Nanobody variants against Golgi SNAP receptor complex member 1

An aspartate, cradled by the backbone of a nanobody loop, marks this helical site on Golgi SNAP receptor complex member 1 from Malvoideae. Beside it lie a hydrophobic patch and a cluster of arginines. Every structure and binding outcome here comes from computation rather than experiment.

Target: MTDPNLDLQESGWEELRREARKIEGDLDVKLSSYAKLGARFTQGAYLDTGSPTVGSSRSWKSMEMEIQSLLEKLLDINDAMSRCAASAASTTSVTQKLARHRDILHEFTQVYLLSTL

Starting nanobody: EVQLVESGGGVVQPGGSLRLSCAASGFTSDIVEDSWVRQAPGKGPEWVSSIFDNGGGTLYADSVKGRFTISRDNSKNTLYLQMNSLRPEDTALYYCAKEGYDGGSLFDYSSQGTLVTVSS

Computed backbone of the complex, before any changes:
Amino acid sequence: MTDPNLDLQESGWEELRREARKIEGDLDVKLSSYAKLGARFTQGAYLDTGSPTVGSSRSWKSMEMEIQSLLEKLLDINDAMSRCAASAASTTSVTQKLARHRDILHEFTQVYLLSTL
Amino acid sequence: EVQLVESGGGVVQPGGSLRLSCAASGFTSDIVEDSWVRQAPGKGPEWVSSIFDNGGGTLYADSVKGRFTISRDNSKNTLYLQMNSLRPEDTALYYCAKEGYDGGSLFDYSSQGTLVTVSS
């Protein structure tokens, strides 16, 4: 059977969504770990403004870089999903799923920024 | 035979509280994300909150932050939304959604919804 939604699937929509969900899952794990390290450095919030004076600060900065990389990649995938949906006959369901991914990306970004307090 | 059944909706005065439940059955796949979505009369669906399986992280829409709390009891396969300090603009049909993997394919299921009305 042929329908307009096959064009969307052939354009890679499902693969982009799969990739987005994987990155969101990775962010979930990384942000949880980052928050635990941040809690240990609650007193060291002042150290984040100056210098890394604790031995675990390298691990913290490595995790920070990984989170930033994941956020950038998720943004790129969300942009790709938007282009994919725009180039095919998108449905209300596709539009709503895209909006949800955008909201989730926004909130992950906020969670990360708040973790730097 | 996947089923999502929500409960806990009703009528409440502004400032009140409600707790929504979403019981799942028939799932045999890896769930990635559980979410609450609401649809106010005459409007499109609006994402409210999500909880992720791996890290257990929770996310909230700006409109509900500080008032709503998402949680999950895996022993009961039940998702919850605690709604406090309710406002008239929270009036909507609330439904839960589950997304995960089944044989490498991404799936999603949504419940039928439970009505929450906030009015004096």
């Amino acid at each position: 059977m042929t329908d307009p939604n096959l064009d969307l699937q052939e354009s890679g929509w499902e693969e982009l969504r799969r990739e987005a969900r994987k990155i969101e899952g990775d962010l979930d794990v990384k942000l949880s770990s980052y928050a635990k390290l941040g809690a240990r450095f609650t007193q060291g919030a002042y150290l984040d403004t100056g210098s890394p004076t604790v031995g675990s600060s390298r691990s913290w900065k490595s995790m920070e870089m990984e989170i930033q990389s994941l956020l950038e990649k998720l943004l790129d995938i969300n942009d790709a999903m938007s282009r994919c949906a725009a180039s095919a006959a998108s449905t209300t369901s596709v539009t709503q799923k895209l909006a949800r991914h955008r909201d989730i990306l926004h909130e992950f970004t906020q969670v990360y920024l708040l973790s730097t307090l | 035979e996947v089923q999502l059944v929500e409960s806990g909706g009703g009528v409440v005065q502004p400032g009140g509280s409600l707790r929504l439940s979403c019981a799942a059955s028939g799932f045999t796949s890896d769930i990635v994300e559980d979410s609450w979505v609401r649809q106010a009369p005459g409007k499109g669906p609006e994402w409210v909150s999500s909880i992720f399986d791996n890290g257990g992280g929770t996310l909230y829409a700006d409109s509900v932050k500080g008032r709503f709390t998402i949680s999950r009891d895996n022993s009961k396969n039940t998702l919850y939304l605690q709604m406090n300090s309710l406002r008239p603009e929270d009036t909507a049909l609330y439904y839960c959604a589950k997304e995960g993997y089944d044989g490498g394919s991404l799936f999603d299921y949504s419940s039928q919804g439970t009505l929450v009305t906030v009015s004096s």

Numbering runs sequentially along each chain, not by an antibody scheme. Initially, the binder's CDR2 loop meets that aspartate, target Asp28, and the patch at target Ile104 and Phe108, while CDR3 faces target Arg17, Arg18 and Arg21. Each trial edits the incumbent, the best binder so far, which stays unless a variant beats it.

Q: Binder Glu33 and Asp108 form salt bridges with target Arg21 and Lys97, respectively. Binder Gly55 hydrogen-bonds to target Asp28, and binder Leu106 rests on target Arg17 and Arg21. Say we introduce E33W+G55N+L106K+D108Q. Gain, loss, or no real change?

A: A large predicted loss, with no reliable placement on the target. Removing salt bridges and putting lysine beside arginines are plausible causes, though the edits cannot be separated.

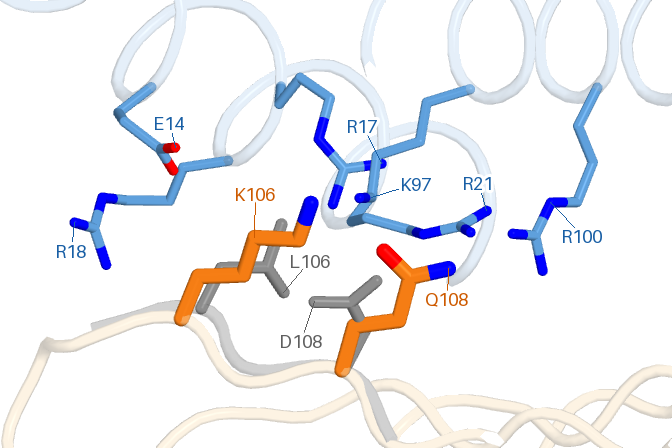
L106K+D108Q on the earlier pose near target Arg17, Arg21 and Lys97, with old side chains gray, new ones orange and target residues blue. These views use one predicted model apiece and draw its polar contacts as dashes; the text goes by what most predictions agree on, which may be fewer bonds.

Q: Binder Phe52 lies against target Glu24, Asp28, Ile104 and Phe108. Binder Glu33 and Leu106 meet target Arg21, while binder Ser105 has no steady partner. If E33T+F52N+S105D+L106W were the only difference, would binding remain the same?

A: No, it is predicted to fall sharply. No dependable complex emerges. Swapping an aromatic ring for a small amide at a hydrophobic patch may contribute.

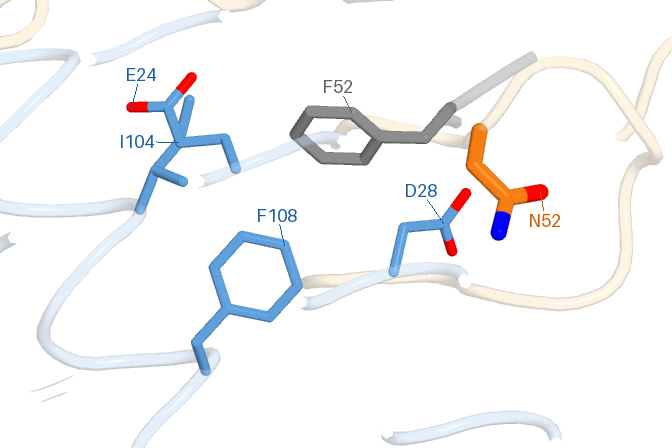
F52N on the earlier pose, with target Glu24, Asp28, Ile104 and Phe108.

Q: Binder Tyr101 leans on target Arg18 and hydrogen-bonds to its backbone. Could Y101L weaken the interaction?

A: Unlikely; predicted binding stays similar. Leucine settles against target Lys22 instead, suggesting that the tyrosine's hydrogen bond is dispensable.

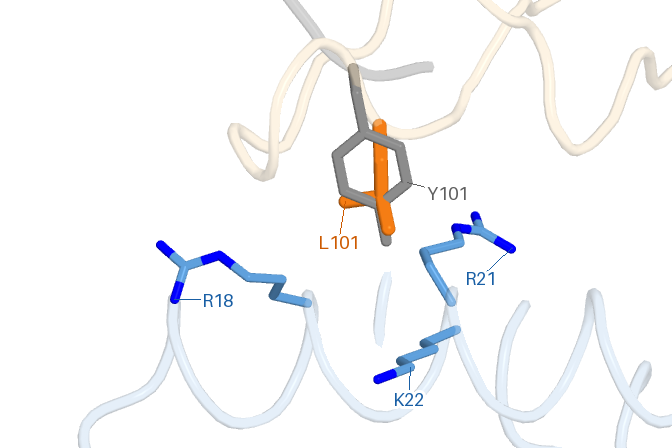
Y101L with target Arg18, Arg21 and Lys22.

Q: Binder Asn54 touches target Val29, binder Tyr101 still holds target Arg18, and binder Gly100 and Ser105 lack steady partners. Is N54G+G100Y+Y101I+S105Y worth pursuing?

A: Yes, it is predicted to bind better and becomes the incumbent. Gly54 only grazes target Asp28 and Val29, and the other new residues make no lasting contact, so the contacts do not explain the gain.

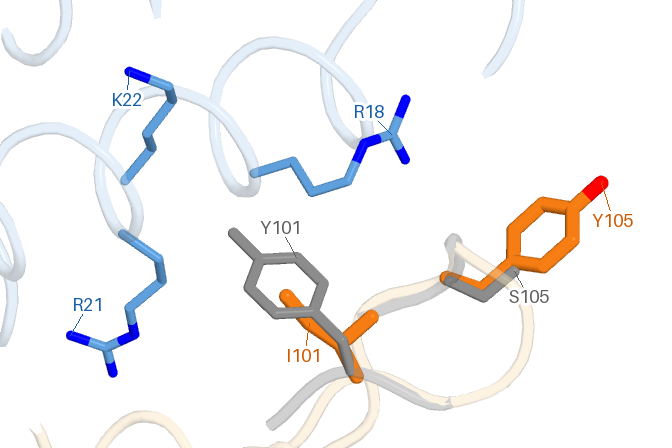
Y101I+S105Y with target Arg18, Arg21 and Lys22.

Q: Binder Asp53, in CDR2, just brushes target Asp28. Does D53I make the binder stick better?

A: Yes, modelled binding improves, and the edit is carried forward. Ile53 is equally peripheral, but the binder shifts. Its Gly54 backbone now bonds to target Asp28 and Ser32, and its Thr58 backbone to target Glu107, while some framework contacts with target Gln96, Arg100 and Asp103 lapse. Removing a negative charge near Asp28 may let the loop settle.

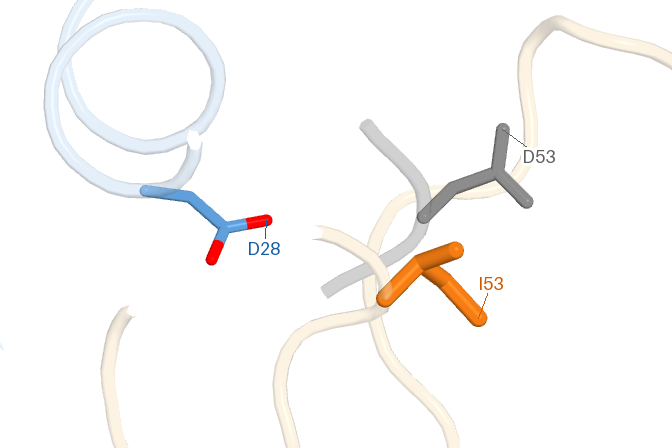
D53I beside target Asp28.

Q: Binder Gly56 bonds through its backbone to target Asp28. Binder Val32, Tyr100 and Gly103 have only glancing contacts, each including target Arg21. Say we introduce V32I+G56D+Y100K+G103R. Gain, loss, or no real change?

A: A large computed loss, leaving the binder's position uncertain. Repulsion is a reasonable suspect, since an acid arrives beside target Asp28 and positive charges beside the target's arginines.

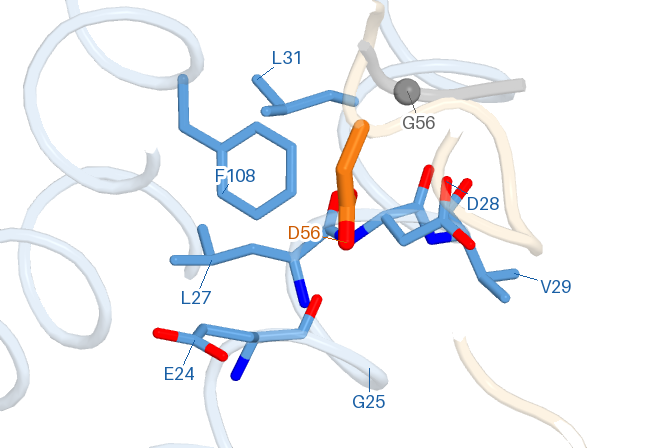
G56D on the earlier pose, near target Glu24, Asp28 and Leu31.

Q: Binder Leu59 rests on target Asp103 and Ile104, and binder Ile101 on target Lys22. If L59I+I101R were the only difference, would binding remain the same?

A: No, it is expected to decrease. Ile59 reaches target Arg100 and Glu107 as well, while binder Arg101 touches target Gly25 and forms a salt bridge with Asp26. These added contacts leave the loss unexplained.

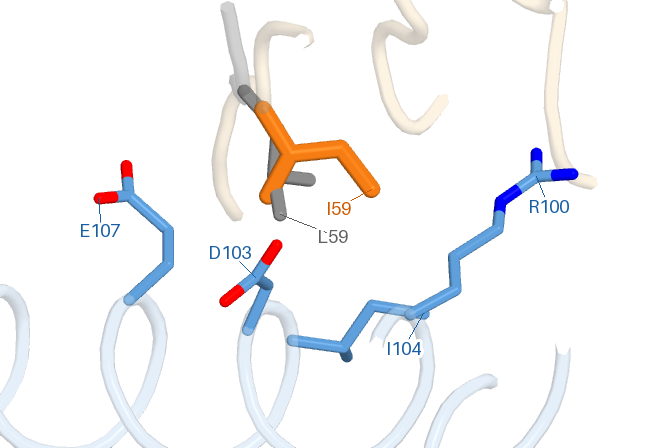
L59I with target Arg100, Asp103, Ile104 and Glu107.

Q: Binder Phe52 covers target Asp28, Ile104 and Phe108, and binder Gly57 skims target Asp28, Glu107 and Phe108. Could F52V+G57R weaken the interaction?

A: Yes, the prediction is much weaker binding. Arg57 forms salt bridges with both acids, but Val52 retains only target Ile104. The pose shifts, and binder Gly54 and Gly55 lose their backbone bonds. The new charge pairs apparently cannot make up for this.

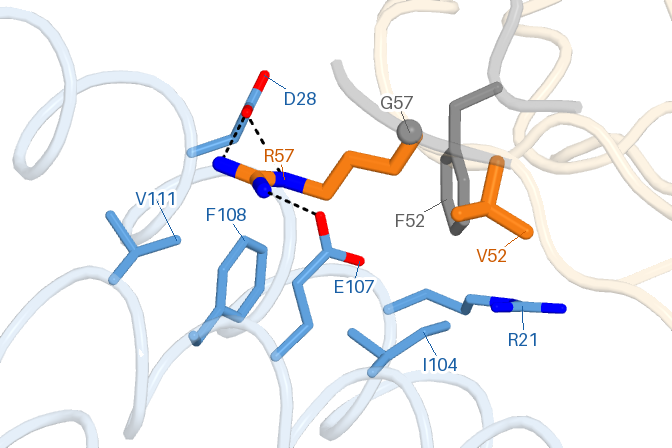
F52V+G57R near target Asp28, Ile104, Glu107 and Phe108, with the old binder laid onto the new pose.

Q: The backbone of binder Gly54 bonds to target Asp28 and Ser32. Is G54N worth pursuing?

A: Not by itself; predicted binding is about unchanged. Asparagine keeps those bonds, adds a side-chain bond to target Asp28 and touches Val29, perhaps only repaying the cost of taking its amide out of water.

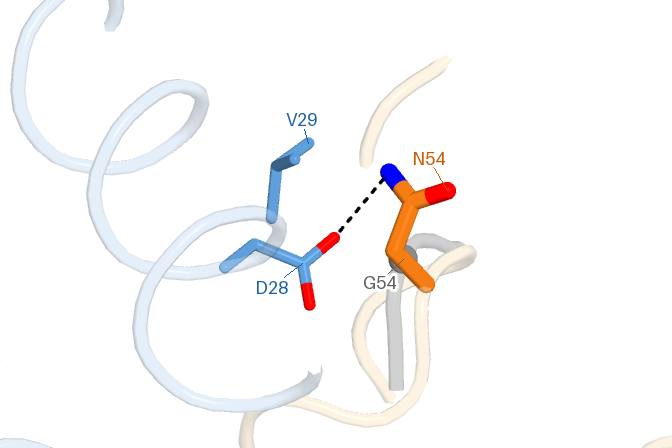
G54N with target Asp28 and Val29.

Q: Binder Gly54 still holds target Asp28 and Ser32, and binder Tyr100 hardly reaches target Arg21. Does G54N+Y100G make the binder stick better?

A: Yes, predicted binding improves, and both edits enter the incumbent. Asn54 repeats its contacts from the previous trial, and the Gly100 backbone bonds to target Arg21. Since G54N alone is neutral, Y100G appears to make the difference, possibly by letting CDR3 approach more closely.

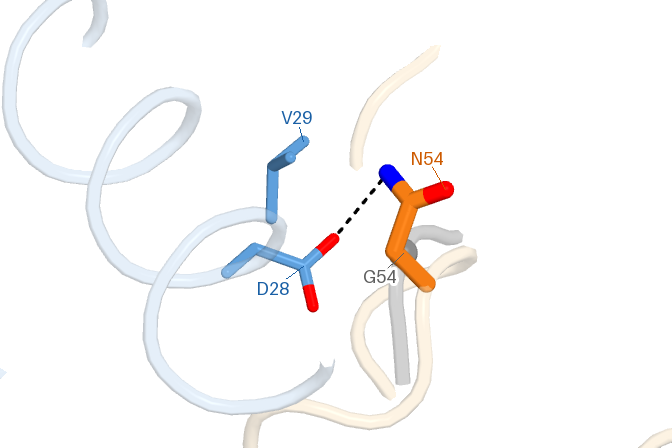
G54N, from the paired edit, beside target Asp28 and Val29.

Q: Binder Gly57 lightly touches target Glu107 and Phe108, and binder Ile101 now rests on target Arg21. Say we introduce G57T+I101L. Gain, loss, or no real change?

A: No real change is predicted. Thr57 sits more fully against the same partners, while Leu101 makes only faint contacts. Binder Gly56 and Thr58 lose their backbone bonds to the target, which may cancel the added packing.

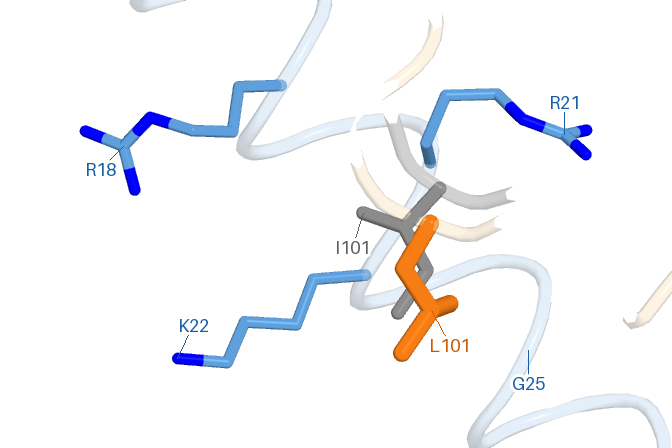
I101L with target Arg18, Arg21, Lys22 and Gly25.

Q: Binder Gly104, in CDR3, grazes target Arg17 and Lys97. If G104S were the only difference, would binding remain the same?

A: Yes, it is expected to stay about the same. Serine finds no steady partner, consistent with a position at the rim of the interface.

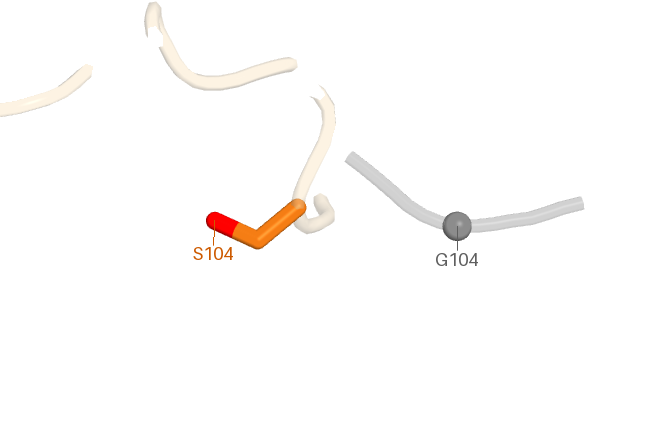
G104S, with the old binder laid onto the new pose and no target residue close enough to draw.

Q: Binder Gly56 bonds through its backbone to target Asp28, and binder Asp102 forms a salt bridge with target Arg18. Could G56W+D102Q weaken the interaction?

A: Yes, modelled binding drops greatly. Trp56 keeps the bond and spreads over target Leu31, Ser32, Ala35 and Val111, but binder Asn54 and Gly55 lose bonds to target Ser32 and Asp28, respectively. Binder Gln102 scarcely reaches target Arg18. Loop distortion, the lost charge pair or both could be responsible.

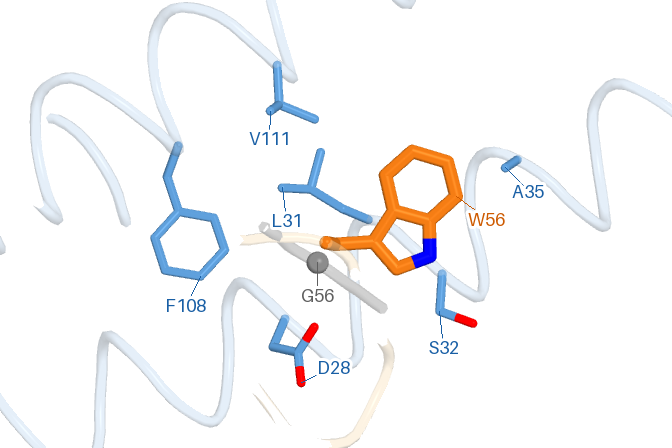
G56W with target Asp28, Leu31, Ser32, Ala35 and Val111.

Q: Binder Gly104 remains in marginal contact with target Arg17 and Lys97. Is G104Y worth pursuing?

A: Not for binding, which is predicted to stay level. Tyrosine lies along target Arg18 and hydrogen-bonds to it, but contact with a flexible side chain at the rim may be worth little.

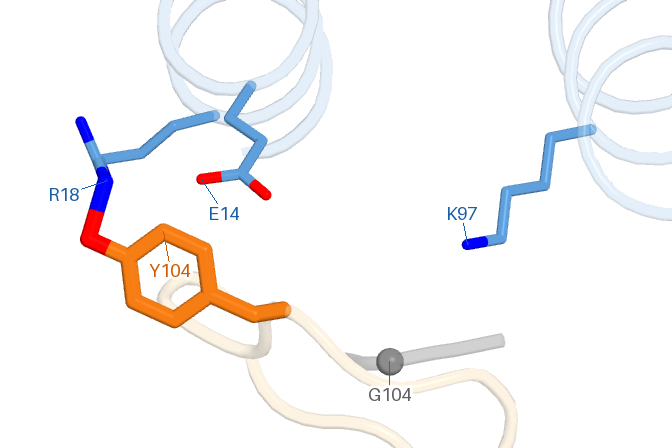
G104Y with target Glu14, Arg18 and Lys97.

Q: Binder Phe52 covers target Glu24, Asp28, Ile104 and Phe108, and the binder's Thr58 backbone bonds to target Glu107. Binder Tyr105 brushes target Lys97, while binder Phe107 has no steady partner. Does F52I+T58K+Y105H+F107W make the binder stick better?

A: No, computed binding is far worse. Ile52 loses target Glu24, Lys58 loses the backbone bond, and His105 and Trp107 offer little contact. A poorer fit around CDR2 seems likely, though no edit is isolated.

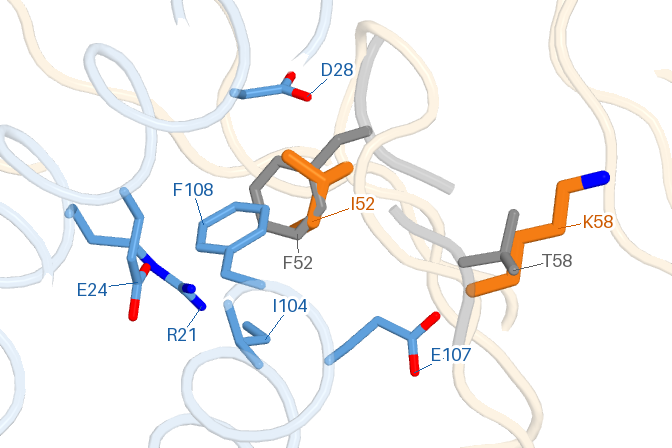
F52I+T58K with target Glu24, Asp28, Ile104, Glu107 and Phe108.

Q: Binder Thr58 holds target Glu107 through its backbone. Say we introduce T58D. Gain, loss, or no real change?

A: No real change is expected. Asp58 brings a like charge near target Glu107 but keeps the bond, suggesting that the backbone matters more here than the side chain.

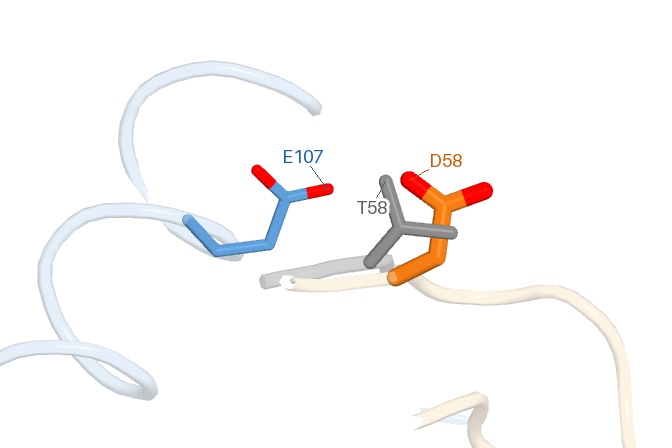
T58D beside target Glu107.

Q: Binder Asn54 hydrogen-bonds to target Asp28 and Ser32 and touches Val29. If N54D were the only difference, would binding remain the same?

A: No, it is predicted to fall steeply, and no trustworthy pose remains. Both glycine and the similarly sized asparagine are accepted here, so repulsion from target Asp28 is the likely cause.

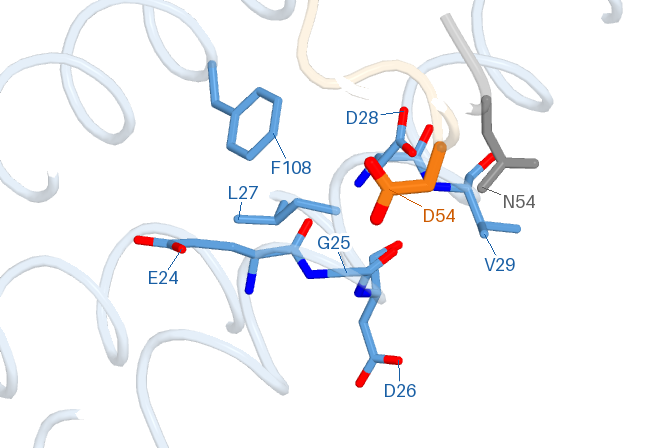
N54D on the earlier pose, near target Glu24, Asp26, Asp28 and Val29.

Q: Binder Glu33 forms salt bridges with target Arg21 and Arg100, while binder Phe52 covers the hydrophobic patch. Could E33D+F52I weaken the interaction?

A: Yes, a severe weakening is predicted, and the binder cannot be placed reliably. The shorter acid may fall short of the arginines, and isoleucine lacks the ring's broad face. Either could matter.

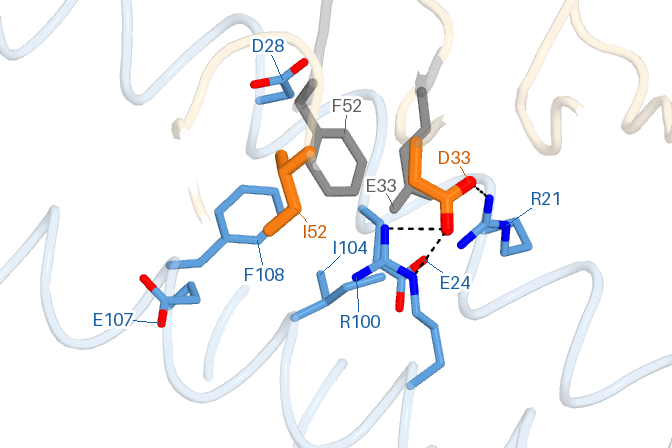
E33D+F52I with target Arg21, Arg100, Ile104 and Phe108.

Q: Binder Leu59 nestles against target Asp103, Ile104 and Glu107. Is L59F worth pursuing?

A: No, it is predicted to bind far worse. Phenylalanine trades target Asp103 for Phe108, and binder Thr58 loses its bond to target Glu107. The larger ring probably displaces the neighbouring backbone.

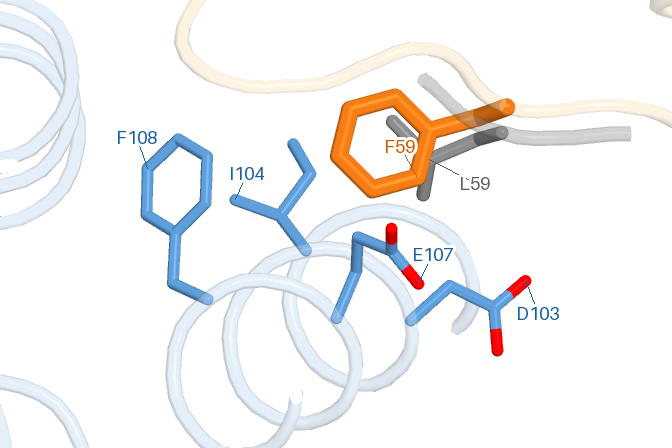
L59F with target Asp103, Ile104, Glu107 and Phe108.

The best design overall is the incumbent formed by G54N+Y100G. Those edits restore starting residues, so it differs from the start by D53I+Y101I+S105Y. Its predicted binding is far better than the start's, and its interface is modelled with moderate confidence.

Final nanobody: EVQLVESGGGVVQPGGSLRLSCAASGFTSDIVEDSWVRQAPGKGPEWVSSIFINGGGTLYADSVKGRFTISRDNSKNTLYLQMNSLRPEDTALYYCAKEGIDGGYLFDYSSQGTLVTVSS

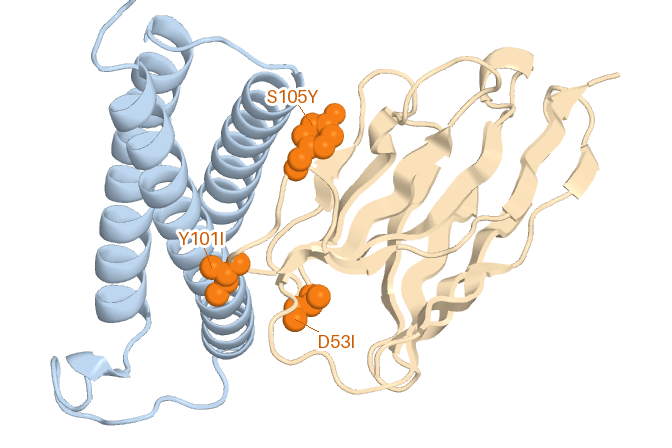
The whole final complex, with the target pale blue, the binder pale orange and side chains that differ from the start as orange spheres.

The predictions favor a compact, uncharged CDR2 whose backbone at binder positions 54 to 56 bonds to target Asp28. That means isoleucine over aspartate at 53, asparagine or glycine at 54, and probably glycine at 55 and 56. Over target Ile104 they favor binder Phe52 and Leu59, with the backbone at binder position 58 holding target Glu107. Every variant replacing Phe52 fares far worse, although each also carries other edits.

Toward the target's arginines, the favored design presents binder Glu33, Glu99 and Asp102, none tested alone, with glycine at 100 allowing a backbone bond to target Arg21. Binder position 101 accepts several hydrophobic side chains, and 104 accepts small or aromatic ones. The predictions argue most directly against an acid at binder position 54 and a bulky ring at 59, and more broadly against gaining side-chain contacts at the expense of the backbone bonds around target Asp28.